Target, an alcohol dehydrogenase-like N-terminal domain-containing protein from Actinomycetes (possibly one domain of it): MRSVRYHRYGGPEVLRIEQVPEPEPGPGDLLVRAGAVGVTLPAVRKVRNEGEVTALPCTLGGEVAGRVIAVGAEVTDFAVGDRVVGLAFADAYADAVIVPTFTAGHVPDHVDFTHAVALVRSGQVAP

Starting binder, a 121-residue nanobody: QVQLVESGGGLVQAGGSLRLSCAASGFTGEIILEHWYRQAPGKEREWVAAIPTGDGSTHYADSVKGRFTISRDNAKNTVYLQMNSLKPEDTAVYYCNVFTQLPRGGYRHYWGQGTQVTVSS

Computed backbone of the complex, before any changes:
């Protein structure tokens, strides 16, 4: 899959699109094919090394909306093919994204993924 | 080798308090997110609380919100669960889970062995 990573701190110029293996979801996780991803101030600050110190290479978290392509073994509230929105705490700028179910909500058919991400960012949970 | 060691479980009367600890050692990648889960006898494991390392936010299941507080001591690499106003329905084995990014760019969940919490009526 494609994934945005950085191997040194700096501005946007340090970000690279890399080919990496698709991740496996943990027991309480969704694997989501990303349709929309939010850009956040904490993500910008992390790339600039203005937050907590992290080991390199790094990925970025963010708000993600898309379709579920796999579920962890303990997931009961979601199924493959569901339209969802939630938070990824790493590797959100990727083709397939791990979204913990405790952050996730269903996206109604009439709501596009870009709007779903905007609602989560504003502090509203997708319906 | 990664080790997660839970402690602080025990027997307590309803309305009482316990503080669980999860000490992490031996990890080689970035810790992204730390969780508490619980499993009551004959029930499926359920998520209780989480704390991501990046932004200091805290997240809770509705059943424990307002009664439980998750926190982290970065210097000790230890996650805590302060459990107040305990109810008999909180009786379970409590598990620590740590979500990490591996140095090669993969991801892994690590589980502790669990600590028993028993709340008597």
């Amino acid at each position: 899959m494609r994934s945005v990573r950085y191997h040194r701190y700096g501005g946007p110029e340090v970000l690279r699109i890399e080919q990496v293996p698709e991740p496996e979801p943990g027991p309480g996780d969704l694997l989501v094919r990303a349709g929309a991803v939010g850009v956040t101030l904490p993500a910008v600050r992390k790339v600039r090394n203005e937050g907590e110190v992290t080991a390199l290479p790094c990925t970025l978290g963010g708000e993600v909306a898309g379709r579920v392509i796999a579920v962890g073994a303990e997931v009961t509230d979601f199924a493959v093919g569901d339209r969802v929105v939630g938070l990824a705490f790493a590797d959100a700028y990727a083709d397939a994204v791990i979204v913990p179910t405790f952050t996730a909500g269903h996206v109604p058919d009439h709501v596009d993924f870009t709007h779903a991400v905007a609602l989560v960012r504003s502090g509203q949970v997708a319906p | 080798q990664v080790q997660l060691v839970e402690s602080g479980g025990g027997l307590v009367q309803a309305g009482g308090s316990l503080r669980l600890s999860c000490a992490a050692s031996g990890f080689t990648g970035e810790i992204i997110l730390e969780h508490w889960y619980r499993q009551a006898p004959g029930k499926e494991r359920e998520w209780v609380a989480a704390i991501p390392t990046g932004d200091g936010s805290t997240h809770y299941a509705d059943s424990v919100k307002g009664r439980f507080t998750i926190s982290r001591d970065n210097a000790k690499n230890t996650v805590y669960l302060q459990m107040n106003s305990l109810k008999p329905e909180d009786t379970a084995v409590y598990y620590c889970n740590v979500f990490t990014q591996l140095p090669r760019g993969g991801y892994r969940h690590y589980w502790g062995q669990g600590t028993q919490v028993t709340v008597s009526s």

The site included a hydrophobic patch formed by target F89, I98, P100 and F102, along with the acidic D29, E74 and D91 and the basic R5. The starting binder gathered CDR1 and CDR2 around the two phenylalanines and laid CDR3 across target R5, P23, P27 and D91. Numbering is sequential along each chain and follows no antibody scheme. All structures and binding effects here were computed, and would take experiments to confirm.

## Mutant 1: A50R, Y107D

With A50R and Y107D, the binder ended up with far worse predicted binding than its parent, the starting design. In the parent, binder A50 lay against target F102, while binder Y107 touched target P23 and A90 and hydrogen-bonded to D91. The mutant could not be placed reliably. Arginine may have crowded F102, or aspartate may have repelled D91. Neither was kept.

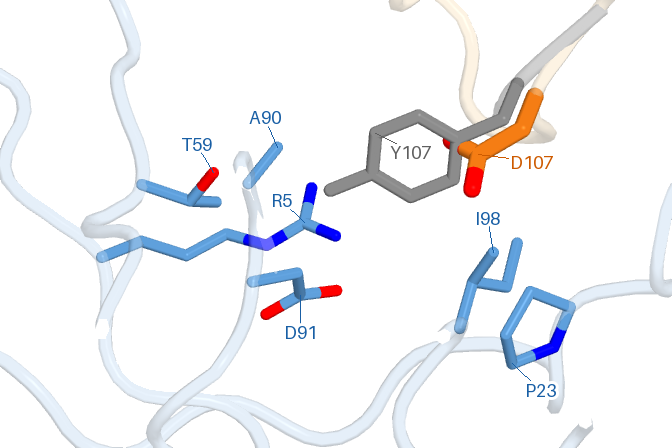
Y107D overlaid on the parent's pose near target P23, A90 and D91, with the old side chain gray, the new one orange and target residues blue. In every panel, a dashed line is a polar contact in that particular model; the text follows the consensus of the predictions, so the two can differ.

## Mutant 2: P52W, H59M

When P52W and H59M were introduced, predicted binding fell sharply. These CDR2 positions had touched target F89 and F102, respectively, and no dependable pose emerged for the mutant. Tryptophan may have been too large for the space of a compact proline, though methionine could also have been responsible. The parent stayed.

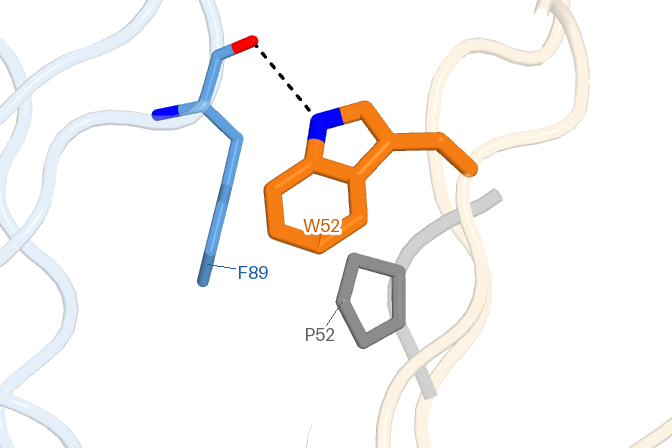
P52W beside target F89.

## Mutant 3: E30Y, G105W

E30Y with G105W, set against the parent, gave the mutant the predicted advantage. Binder Y30 kept the contact with target T54 but gave up the glutamate's salt bridge to K46. In CDR3, G105 had offered a backbone hydrogen bond to target R5, whereas W105 spread its ring over R5, V20 and P21.

Elsewhere, binder H109 lost contact with target G26, and binder W111 with target P27. The new tryptophan packing plausibly outweighed these losses, although it was not tested alone. Both replacements were carried forward.

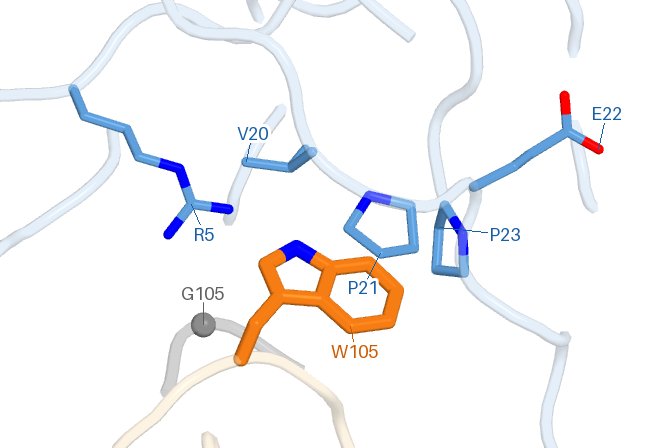
G105W with target R5, V20, P21 and P23.

## Mutant 4: Y30H, L33Y

The Y30H, L33Y mutant was expected to bind more weakly than the parent. Binder Y30 had rested on target T54, and binder L33 on target F89 and F102. With no trustworthy pose for the mutant, the contacts did not explain the loss or assign it to either replacement. The pair was dropped.

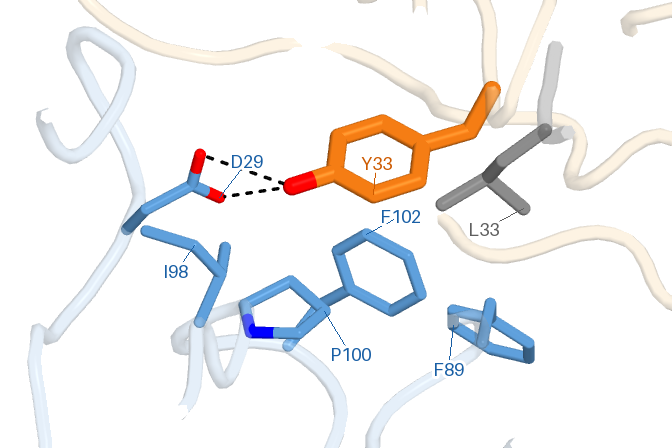
L33Y among target D29, F89, P100 and F102.

## Mutant 5: H59Y

With H59Y included, the binder was predicted to outbind the parent. Binder H59 had touched only target F102, while tyrosine also reached L87 and F89. The larger aromatic ring probably covered more of the hydrophobic patch. This mutant became the parent.

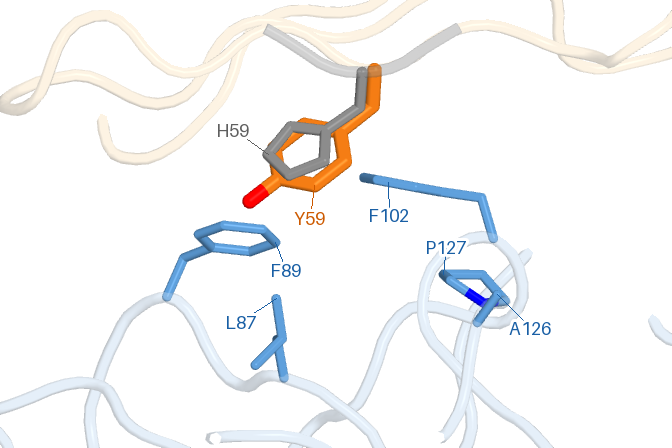
H59Y with target L87, F89 and F102.

## Mutant 6: L33Y, Q101R

As for L33Y with Q101R, the binder ended up binding better in the prediction. Binder Y33 retained leucine's contacts with target F89 and F102, added P100 and D29, and hydrogen-bonded to D29. Binder Q101 had only grazed target R5, P57 and T59. Arginine there formed a salt bridge with D91, despite lying near the similarly charged R5.

Binder Y37 also gained contact with target E74, binder Y59 reached target T103, and binder R104 made a backbone hydrogen bond to target R5. The salt bridge from binder R45 to target E74 was lost. Both replacements were kept. Since L33Y had also been in mutant 4, its partner replacement or the newly present Y59 apparently mattered.

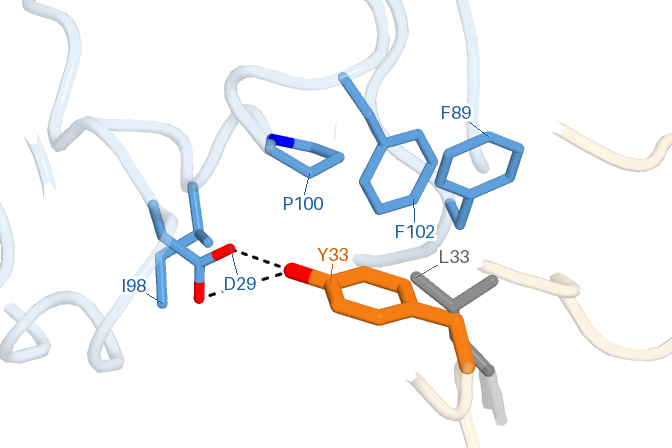
L33Y beside target D29, F89, I98, P100 and F102.

## Mutant 7: R101I

On making R101I, computed binding dropped steeply. Isoleucine removed any repulsion from target R5, but also the salt bridge to target D91, and the mutant had no reliable pose. The attraction to D91 thus appeared to be worth more than the cost of approaching R5. Arginine was retained.

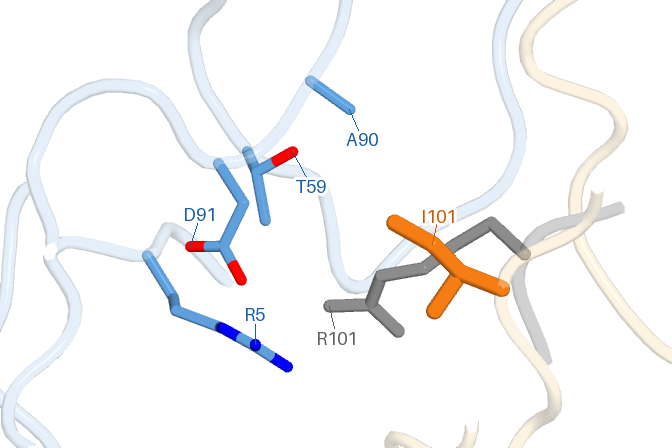
R101I near target R5, T59, A90 and D91.

## Mutant 8: H35W, T53V, R104H

Between the parent and a mutant carrying H35W, T53V and R104H, the predicted advantage went to the mutant. Binder H35 had touched target F102 alone, whereas W35 also lay against G28 and P100. Nearby, binder Y37 gained a hydrogen bond to the backbone of target G28.

Binder position 53 made no consistent contact before or after, and H104 preserved the backbone hydrogen bond to target R5. The contacts made the broader ring at 35 a plausible explanation, but its effect was not isolated. All three replacements entered the parent.

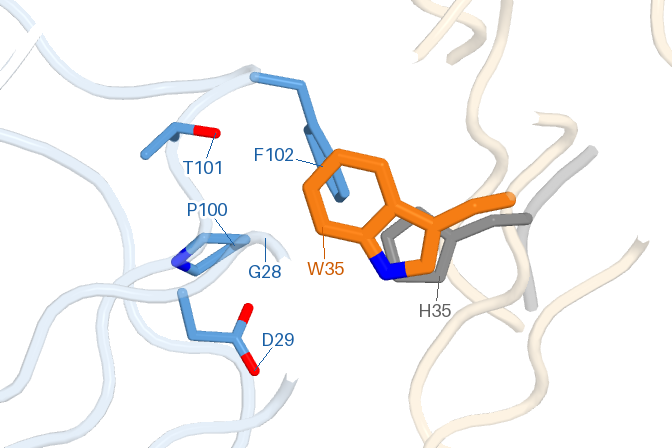
H35W with target G28, P100 and F102.

## Mutant 9: Y33E, Y59F

The mutant with Y33E and Y59F was expected to bind far more weakly than the parent. Its placement was uncertain, but glutamate at 33 would have taken a ring off the hydrophobic patch and put a negative charge near target D29. Binder Y59, which in the parent touched target F102 and T103, also lost its hydroxyl. Neither change was adopted.

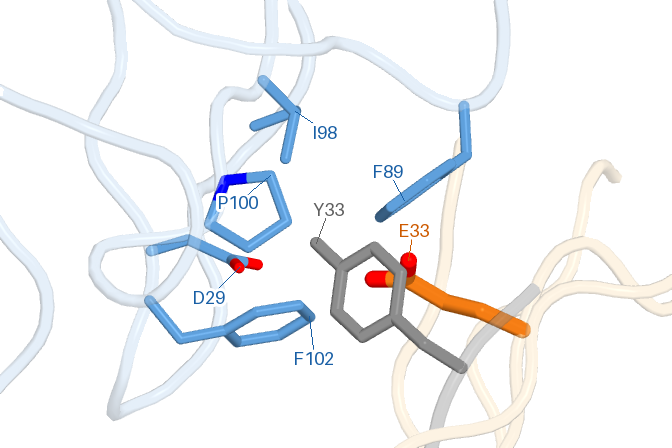
Y33E near target D29, F89, P100 and F102.

## Mutant 10: Y33W, H104T, Y107R

With Y33W, H104T and Y107R present, the binder was predicted to fall far short of the parent. The original residues had hydrogen-bonded to target D29, R5 and D91, respectively, with H104 doing so through a backbone bond. No convincing pose was found. Tryptophan may have fitted poorly at 33, and arginine, although opposite in charge to D91, may not have replaced the packing of Y107 on target P23 and I98. The parent was unchanged.

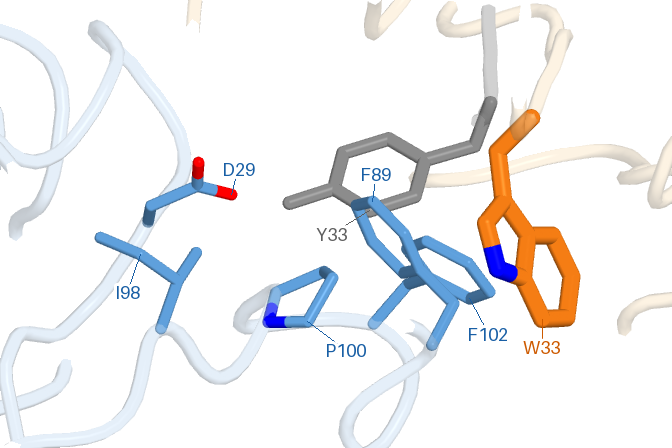
Y33W among target D29, F89, P100 and F102.

## Mutant 11: Y33D, R101N, P103D

Given Y33D, R101N and P103D, the binder ended up much worse in modelled binding, with no settled pose. Aspartate at 33 would have faced the acidic target D29, and neutral N101 could not keep the salt bridge to target D91. Binder P103 had only brushed target P57, but may have helped shape CDR3. All three were discarded.

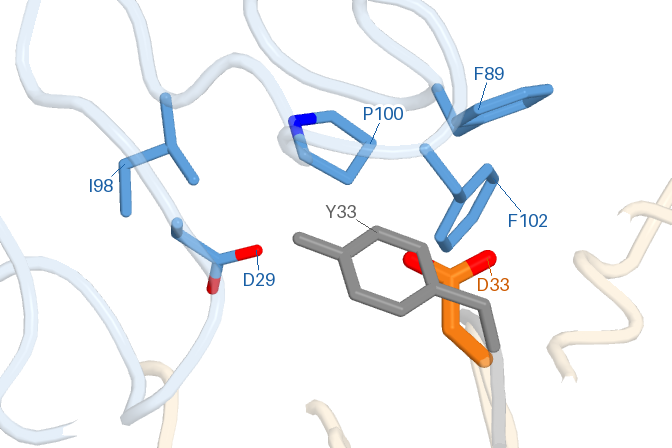
Y33D superimposed on the parent's pose, with target D29, F89 and F102.

## Mutant 12: Y33M, Y59H

Under Y33M and Y59H, predicted binding went down a long way. Methionine could supply hydrophobic bulk but no hydroxyl for target D29, and histidine reversed the favorable replacement of mutant 5 beside target F102. Both may have contributed, though the new contacts could not be established. The parent kept its tyrosines.

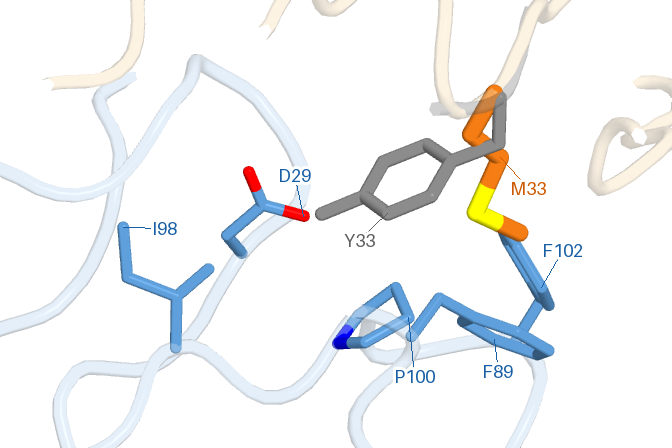
Y33M laid onto the parent's pose, with target D29, P100 and F102.

## Mutant 13: Y33V, P52A, R101H

Comparing Y33V, P52A and R101H with the parent gave the parent a large predicted advantage. The mutant lacked a credible pose. Its smaller side chains probably reached less of the target: D29 and the hydrophobic patch from position 33, F89 and F102 from 52, and D91 from 101. None was carried forward.

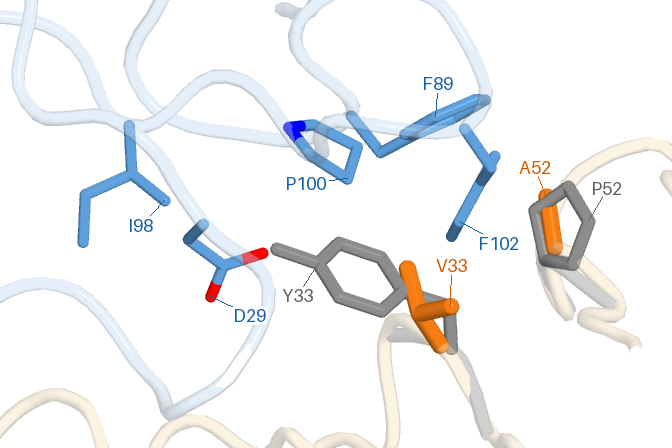
Y33V and P52A overlaid on the parent's pose, with target D29, F89 and F102.

## Mutant 14: A50W

The A50W mutant was expected to bind much more weakly than the parent, and could not be positioned with confidence. Binder A50 had shared target F102 with binder Y33, W35, W47, P52 and Y59. That crowded setting probably left no room for a large side chain, consistent with the A50R-containing mutant 1. Alanine stayed.

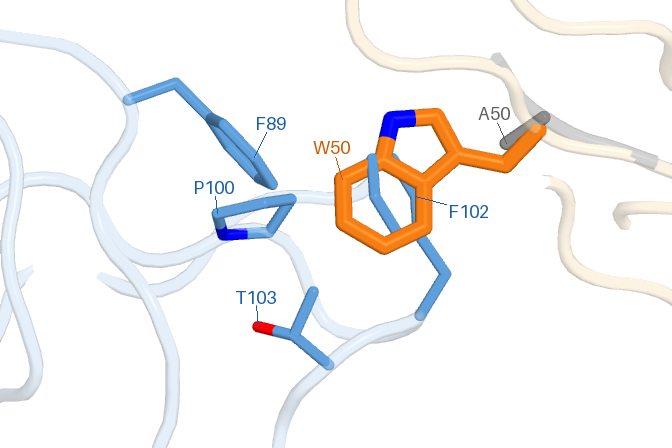
A50W placed on the parent's pose, with target F89, P100, F102 and T103.

## Mutant 15: Y33F

With Y33F included, the binder was predicted to underperform the parent by a wide margin. Phenylalanine preserved the ring and removed only the hydroxyl, yet no reliable pose remained. This suggested that the hydrogen bond to target D29 was important in this parent, perhaps because covering a carboxylate without a polar partner is costly. Tyrosine was retained.

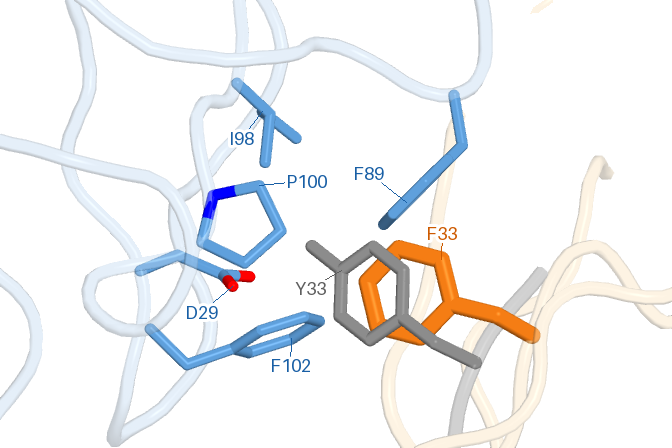
Y33F beside target D29, F89, P100 and F102.

## Mutant 16: Y33I, Y59L

As for Y33I with Y59L, the binder ended up far worse in computed binding. Its pose was unresolved, but isoleucine could not hydrogen-bond to target D29, and the branched side chains may have matched the surface around target F102 less well than flat rings. Both were rejected.

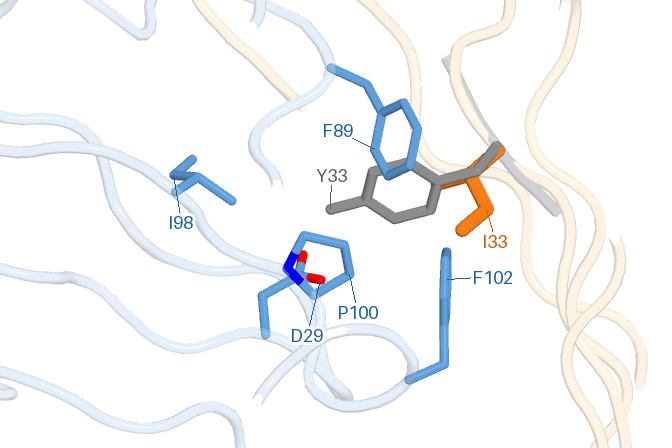
Y33I superimposed on the parent's pose, with target D29, F89, P100 and F102.

## The resulting design and the target's preferences

Mutant 8 was the best design overall, with a confidently modelled interface and far better predicted binding than the start. It carried E30Y, L33Y, H35W, T53V, H59Y, Q101R, R104H and G105W.

Final sequence: QVQLVESGGGLVQAGGSLRLSCAASGFTGYIIYEWWYRQAPGKEREWVAAIPVGDGSTYYADSVKGRFTISRDNAKNTVYLQMNSLKPEDTAVYYCNVFTRLPHWGYRHYWGQGTQVTVSS

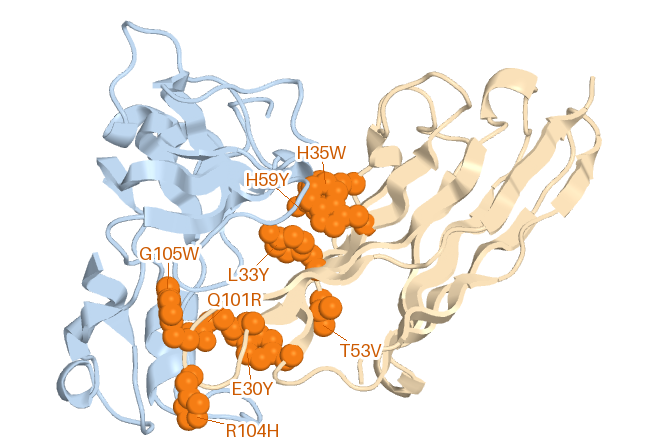
The whole final complex, with the target pale blue, the binder pale orange and side chains that differ from the start as orange spheres.

The predictions favored enclosing target F102 with aromatic binder residues Y33, W35, W47 and Y59, alongside compact A50 and P52. In CDR3, they favored R101 paired with target D91, and broad rings at 105 and 107 lying against target P23 and D91. In the final model, binder W105 also hydrogen-bonded to the backbone of target P21, and binder Y107 to target D91.

Single replacements gave the clearest support to tyrosine at 33 for its bond to target D29, tyrosine at 59, arginine at 101 and a small residue at 50. The other preferences rested on combined changes or contacts alone. The predictions argued against bulk at 50, loss of the hydroxyl at 33 or the positive charge at 101, and, less directly, acidic side chains facing target D29 or D91.